Researcher: The binder covers a patch of loops and neighbouring strands on 3-mercaptopropionate dioxygenase from Pseudomonas aeruginosa.

The target sequence: MSSILRLDRLRQFIGELATLLDSRPDESTLLAQAHPLLAELVHQDDWLPEDCARPDPQRYQQYLLHVDSRQRFSVVSFVWGPGQITPVHDHRVWGLIGMLRGAEYSQPYAFDAGGRPHPSGARRRLEPGEVEALSPRIGDVHQVSNAFSDRTSISIHVYGANIGAVRRAVFSAEGEEKPFISGYSNSRLPNIWDLSKENPA

The starting minibinder, 88 residues long: GFYFVKYFVYFHNNGDDKRWFQIQLYRNEIDDPDIDQYRLDIFIGDDRDQFWSQRIYAKTFKELLAKAKDWLENVQGVSFADVFPEYA

In silico complex, binder last:
Amino acid sequence: MSSILRLDRLRQFIGELATLLDSRPDESTLLAQAHPLLAELVHQDDWLPEDCARPDPQRYQQYLLHVDSRQRFSVVSFVWGPGQITPVHDHRVWGLIGMLRGAEYSQPYAFDAGGRPHPSGARRRLEPGEVEALSPRIGDVHQVSNAFSDRTSISIHVYGANIGAVRRAVFSAEGEEKPFISGYSNSRLPNIWDLSKENPA
Amino acid sequence: GFYFVKYFVYFHNNGDDKRWFQIQLYRNEIDDPDIDQYRLDIFIGDDRDQFWSQRIYAKTFKELLAKAKDWLENVQGVSFADVFPEYA
Repeated sequence: MSSILRLDRLRQFIGELATLLDSRPDESTLLAQAHPLLAELVHQDDWLPEDCARPDPQRYQQYLLHVDSRQRFSVVSFVWGPGQITPVHDHRVWGLIGMLRGAEYSQPYAFDAGGRPHPSGARRRLEPGEVEALSPRIGDVHQVSNAFSDRTSISIHVYGANIGAVRRAVFSAEGEEKPFISGYSNSRLPNIWDLSKENPA
Repeated sequence: GFYFVKYFVYFHNNGDDKRWFQIQLYRNEIDDPDIDQYRLDIFIGDDRDQFWSQRIYAKTFKELLAKAKDWLENVQGVSFADVFPEYA
């Protein structure tokens, strides 16, 4: 039986996060209080539009779902095709990553005295419903990979800026830093606000 | 786990298609033919500062190169021989 997408879950998350940010919390409070909000959103896999779930064999996809009206945060669907990974990269802003479908690995990186990045601590596997936080203060350099070589994974990322426009860096294994601006894979936002289609009476 | 062996760099410049490739070869620390023995991590950048990566696993080096050839030629539209002249 085909079911109607629960777009209300995404709308609720957006509204709750905006309300939290209206109180102007410090980063620690923000991450602690936003973490369960994102966990609730990714607990159910029944709300993500198909156009924002489609893998591409050429590279992983970054579908913008929403940008706050005052650009305090962005919500992005990351779709990992089989075997897809990121370079080692930073974010320059706070972030939360919630696993929606499949699984991903996250390998944190740190820099030695010479500025060369190296794995720091254990690689983590993120399972559906789980959330990971990052920021320049607590650590924002990592490499992400699809846990599967034969199927798609999807994680929902929330960042404290219009992340696709943030100038940040990728790091080579040799320590070379290159500028990086991710952009987005879609040219149109999904219309999650058309309530006329959700009240069939 | 996997340990780093070496890397390959390729600069693709074909008119409007300007990308660089860095490819890192890894071997499994565990010598067991029933599990993947080789890994390639492929990093691609373009002239608009966009980057992405792909990981390929294989049980043999020959299988690894075959998978890499297929992906490079059929997905990325670049010559395997240009990227891996040592193995062409």

How do they meet?

Modeller: Mainly through binder strand 4, which touches the target's loops around Arg59 and Ile85 and its stretch from Lys178 to Ile181. Binder helix 1 meets target Gln58. Every structure and binding effect here is computed, not measured.

Researcher: What does F43Y do on strand 3?

Modeller: Predicted affinity increases greatly. The ring still rests against target Ile85 and Pro87, and a hydrogen bond to target Gln143 appears, so the added hydroxyl probably explains the gain. This variant becomes the current lead.

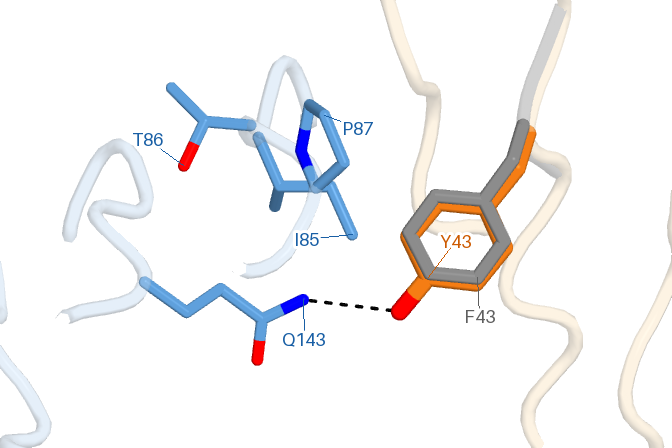
F43Y, with the old side chain gray, the new one orange, and target Ile85, Thr86, Pro87 and Gln143 blue. In every panel, a dashed line is a polar contact in that particular model; the description keeps to bonds found in a majority of the models.

Researcher: And Y43S/D49V?

Modeller: Predicted affinity probably decreases, so the lead stands. Binder Ser43 keeps none of tyrosine's contacts. On strand 4, Val49 touches target Pro179 and Phe180 but loses the backbone hydrogen bond to Ile181. Either swap could be responsible.

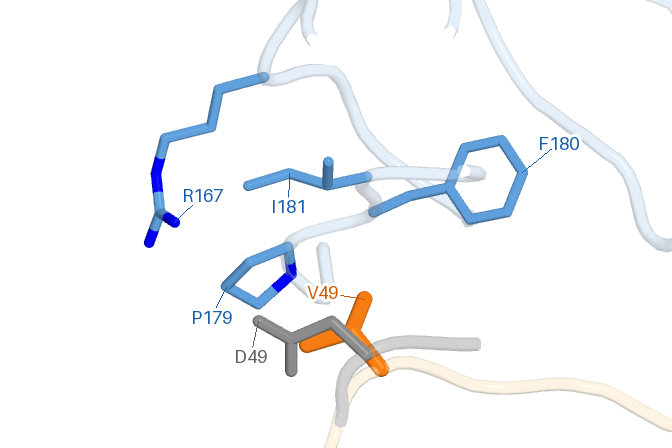
D49V beside target Arg167, Pro179, Phe180 and Ile181.

Researcher: What about Q54V, on strand 4?

Modeller: Predicted affinity decreases sharply. Binder Gln54 hydrogen-bonds to the backbone of target Pro82 and Gly83, which valine's side chain cannot do. That may matter, but the variant has no reliable placement to inspect.

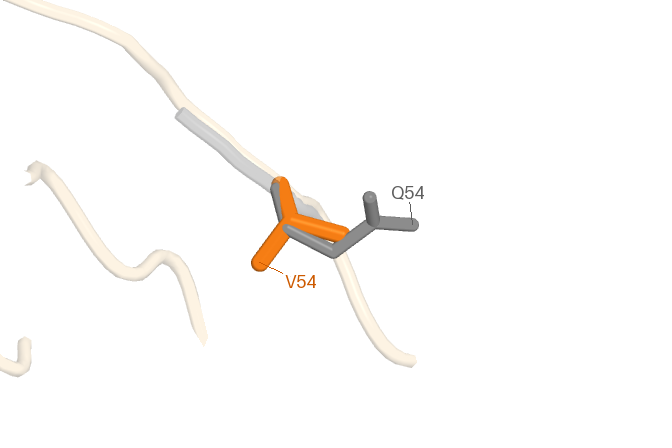
Q54V, with the old binder overlaid on the new pose and no target residue near enough to draw.

Researcher: How does Q50T/W52Y fare on that strand?

Modeller: It brings a large decrease in predicted affinity. In the lead, binder Gln50 hydrogen-bonds to the target backbone at Ile181 and Ser182, while binder Trp52 does so at Gln58 and lies against target Arg59 and Tyr60. Smaller replacements may not reach these partners, though their position is uncertain.

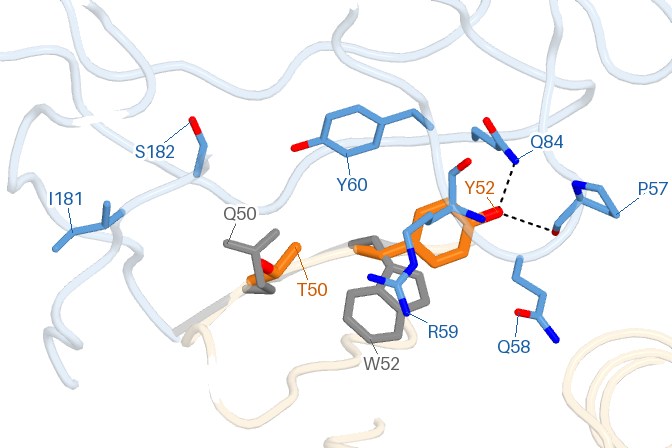
Q50T/W52Y with target residues including Gln58, Arg59, Tyr60, Ile181 and Ser182.

Researcher: And D49G?

Modeller: Predicted affinity decreases steeply, and no dependable pose emerges. Binder Asp49 leans on target Pro179 and pairs backbones with Ile181. Glycine could make that bond too, but its flexibility may loosen the strand.

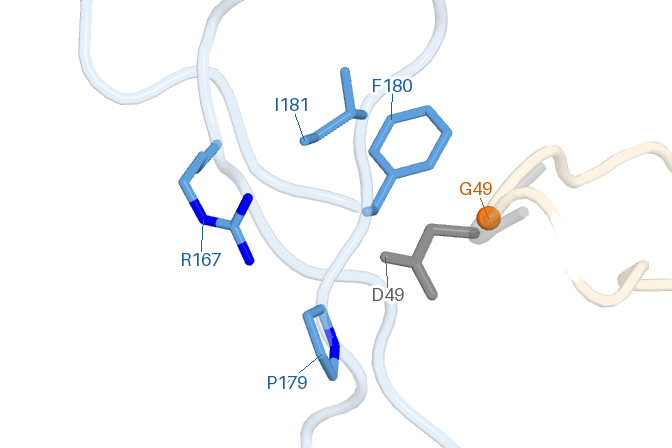
D49G near target Arg167, Pro179, Phe180 and Ile181.

Researcher: What happens with D41F/Q54N?

Modeller: Predicted affinity decreases greatly. Binder Asp41, on strand 3 against target Ile85, becomes bulky, while binder Gln54's amide gets a shorter reach. With the docking unresolved, neither swap can be singled out.

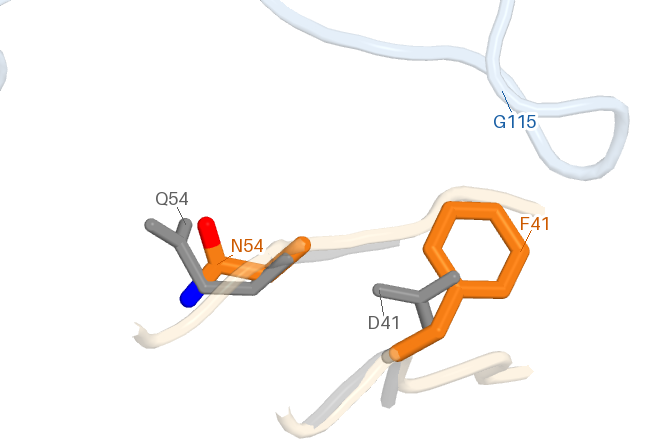
D41F/Q54N near target Gly115, with the old binder overlaid on the new pose.

Researcher: What about F51W, on strand 4?

Modeller: Predicted affinity increases. Tryptophan keeps phenylalanine's contacts with target Val170, Lys178 and Phe180, reaches Pro87 and hydrogen-bonds to Pro179's backbone. Its larger ring and NH donor seem to outweigh binder Gln50's lost bonds to the target backbone. The current lead now carries F43Y/F51W.

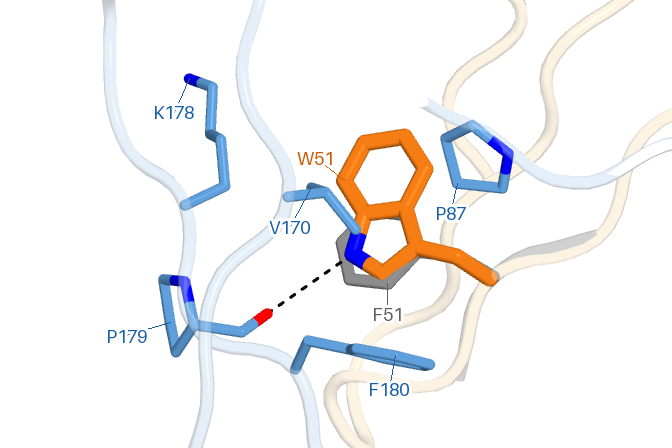
F51W among target Pro87, Val170, Lys178, Pro179 and Phe180.

Researcher: And R48E, in a binder loop?

Modeller: Here predicted affinity decreases. Binder Arg48 sits near target Arg59, so reversing its charge might have relieved repulsion, yet the glutamate only grazes target Ile181. The contacts don't explain the loss.

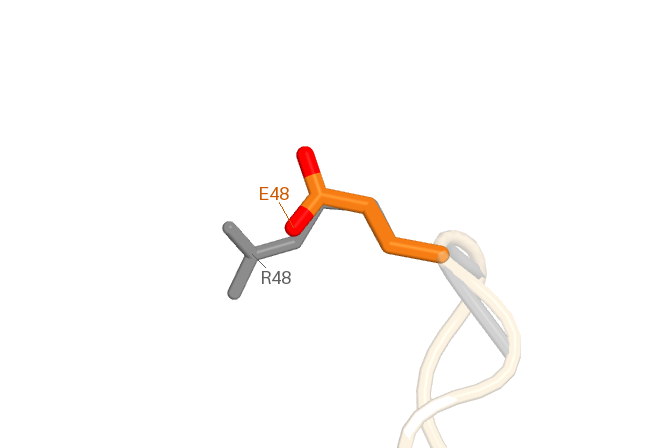
R48E, with no target residue close enough to show.

Researcher: What does Y43L do?

Modeller: It decreases predicted affinity. Leucine still touches target Pro87 but gives up Ile85 and the Gln143 hydrogen bond, suggesting that hydrophobicity alone cannot replace tyrosine's reach and hydroxyl.

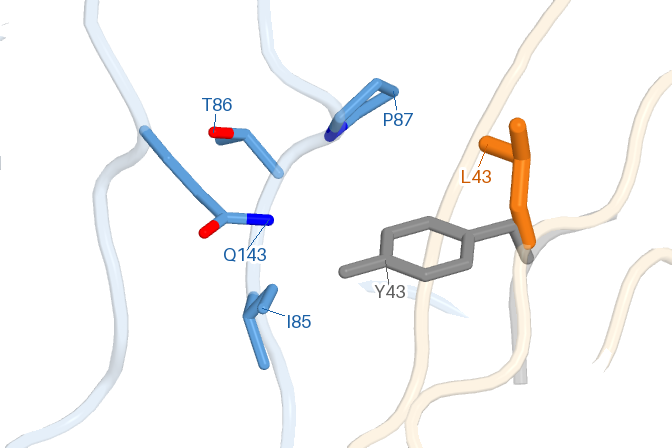
Y43L beside target Ile85, Thr86, Pro87 and Gln143.

Researcher: And the pair Y43L/S53K?

Modeller: The decrease in predicted affinity is large, with no trustworthy pose. On strand 4, binder Ser53 pairs backbones with target Ile85. Since Y43L alone costs less, lysine probably adds harm, perhaps by crowding that pairing.

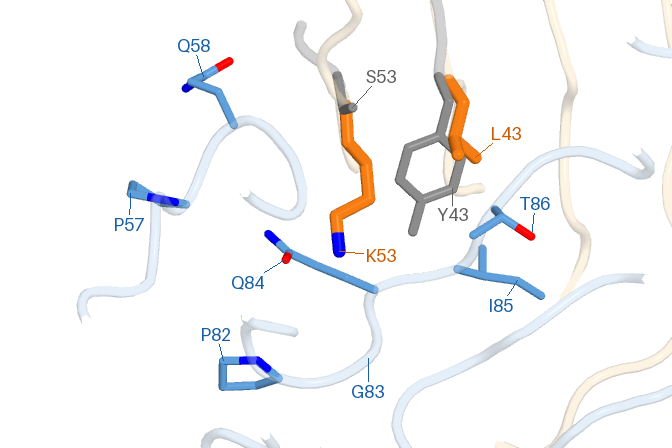
Y43L/S53K, with the old binder overlaid on the new pose, near target Pro57, Gln58 and Pro82 through Thr86.

Researcher: How does Q54F fare?

Modeller: Predicted affinity decreases. Phenylalanine lies against target Gly83 and Gln84 but cannot keep glutamine's hydrogen bond to the target's Pro82 backbone. Binder Val75 also loses its bond to target Gln58. The added packing apparently fails to compensate.

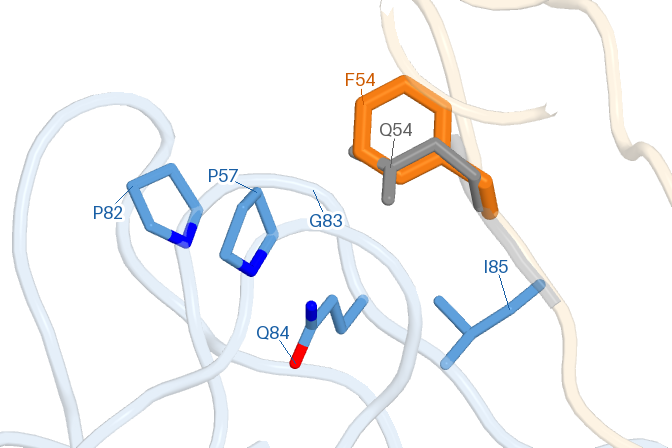
Q54F with target Pro57 and Pro82 through Ile85.

Researcher: What about W51M?

Modeller: Predicted affinity decreases sharply. Methionine retains target Val170 and Phe180 but loses Pro87, Lys178 and the Pro179 hydrogen bond. A slim, flexible chain likely fills this site less well than a broad ring.

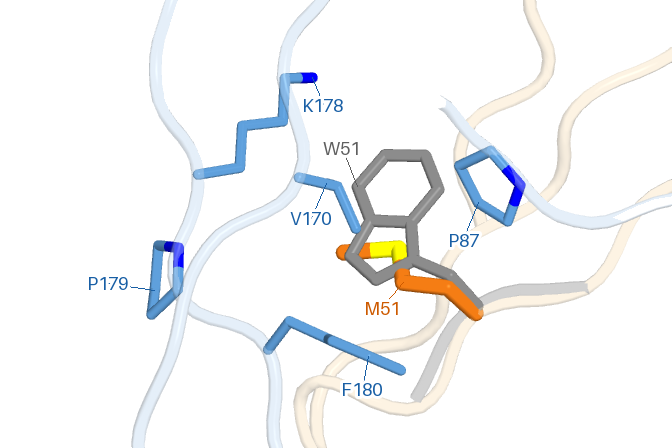
W51M among target Pro87, Val170, Lys178, Pro179 and Phe180.

Researcher: And S53F/R55Y?

Modeller: A large decrease in predicted affinity follows. Binder Ser53 and Arg55 pair backbones with target Ile85 and Gly83, respectively. Two aromatic rings might disrupt that close fit, but the modelled arrangement is too uncertain to tell.

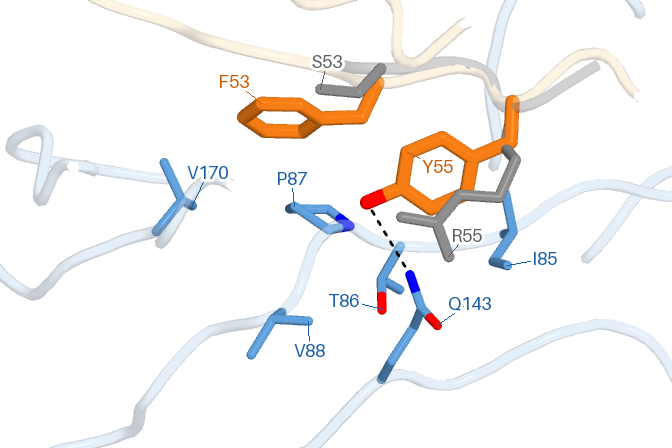
S53F/R55Y, with the old binder overlaid on the new pose, near target Ile85 through Val88, Gln143 and Val170.

Researcher: What happens with D49V/Q76T?

Modeller: Predicted affinity decreases greatly, leaving no credible pose. In the lead, binder Asp49 bonds to target Ile181, and Gln76 on helix 1 bonds to target Gln58's backbone. Binder Val49 still allows docking alongside Y43S, which casts suspicion on the shorter threonine without isolating it.

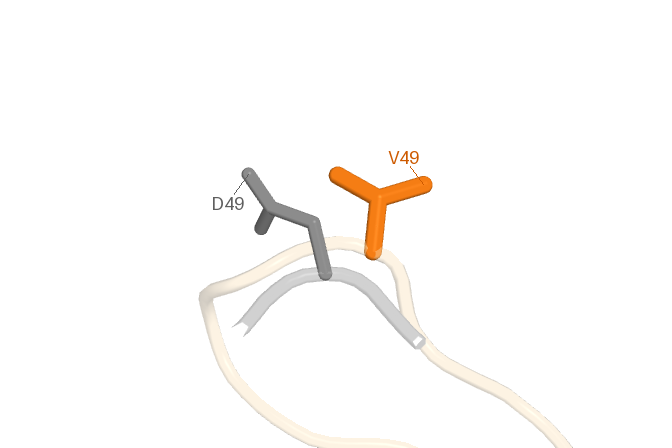
D49V, with the old binder overlaid on the new pose and no target residue within drawing range.

Researcher: How does Q24E/S53G fare?

Modeller: Predicted affinity increases greatly, making this the current lead. On strand 2, binder Gln24 has no lasting contact, and Glu24 merely brushes target Ala173. Binder Gly53 keeps the backbone bond to target Ile85. Binder Tyr43 now touches target Thr86, and binder Trp51 gains a backbone hydrogen bond to target Tyr60. Glycine may let the strand settle closer, though either swap could contribute.

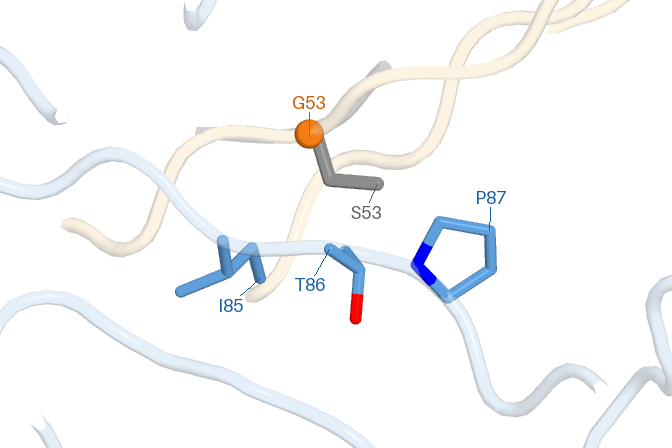
S53G beside target Ile85, Thr86 and Pro87.

Researcher: Which design ranks highest overall?

Modeller: The one carrying Q24E/F43Y/F51W/S53G, with a confidently modelled interface and predicted affinity far above the start.

Its sequence: GFYFVKYFVYFHNNGDDKRWFQIELYRNEIDDPDIDQYRLDIYIGDDRDQWWGQRIYAKTFKELLAKAKDWLENVQGVSFADVFPEYA

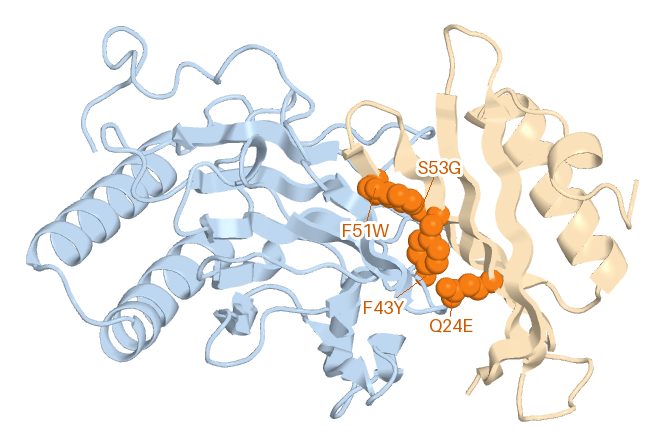
The final complex, with the target pale blue, the binder pale orange and the Q24E/F43Y/F51W/S53G side chains as orange spheres.

Researcher: What does this target want from a binder?

Modeller: The predictions favor aromatics that both pack and hydrogen-bond: binder Tyr43 against target Ile85, Pro87 and Gln143, and binder Trp51 against target Val170, Pro179 and Phe180. They also favor a strand 4 that bonds to the target's backbone through binder Asp49, Gln50, Trp52, Gln54 and Arg55, with Gly53 accompanied by Glu24, and Arg48 and Gln76 retained.

They disfavor smaller, nonaromatic side chains at binder positions 43 and 51, glutamate at 48, glycine at 49, and valine or phenylalanine at 54. Bulk at 41 or 53 and shorter residues at 50, 52 or 76 also look risky, though that evidence comes only from paired swaps.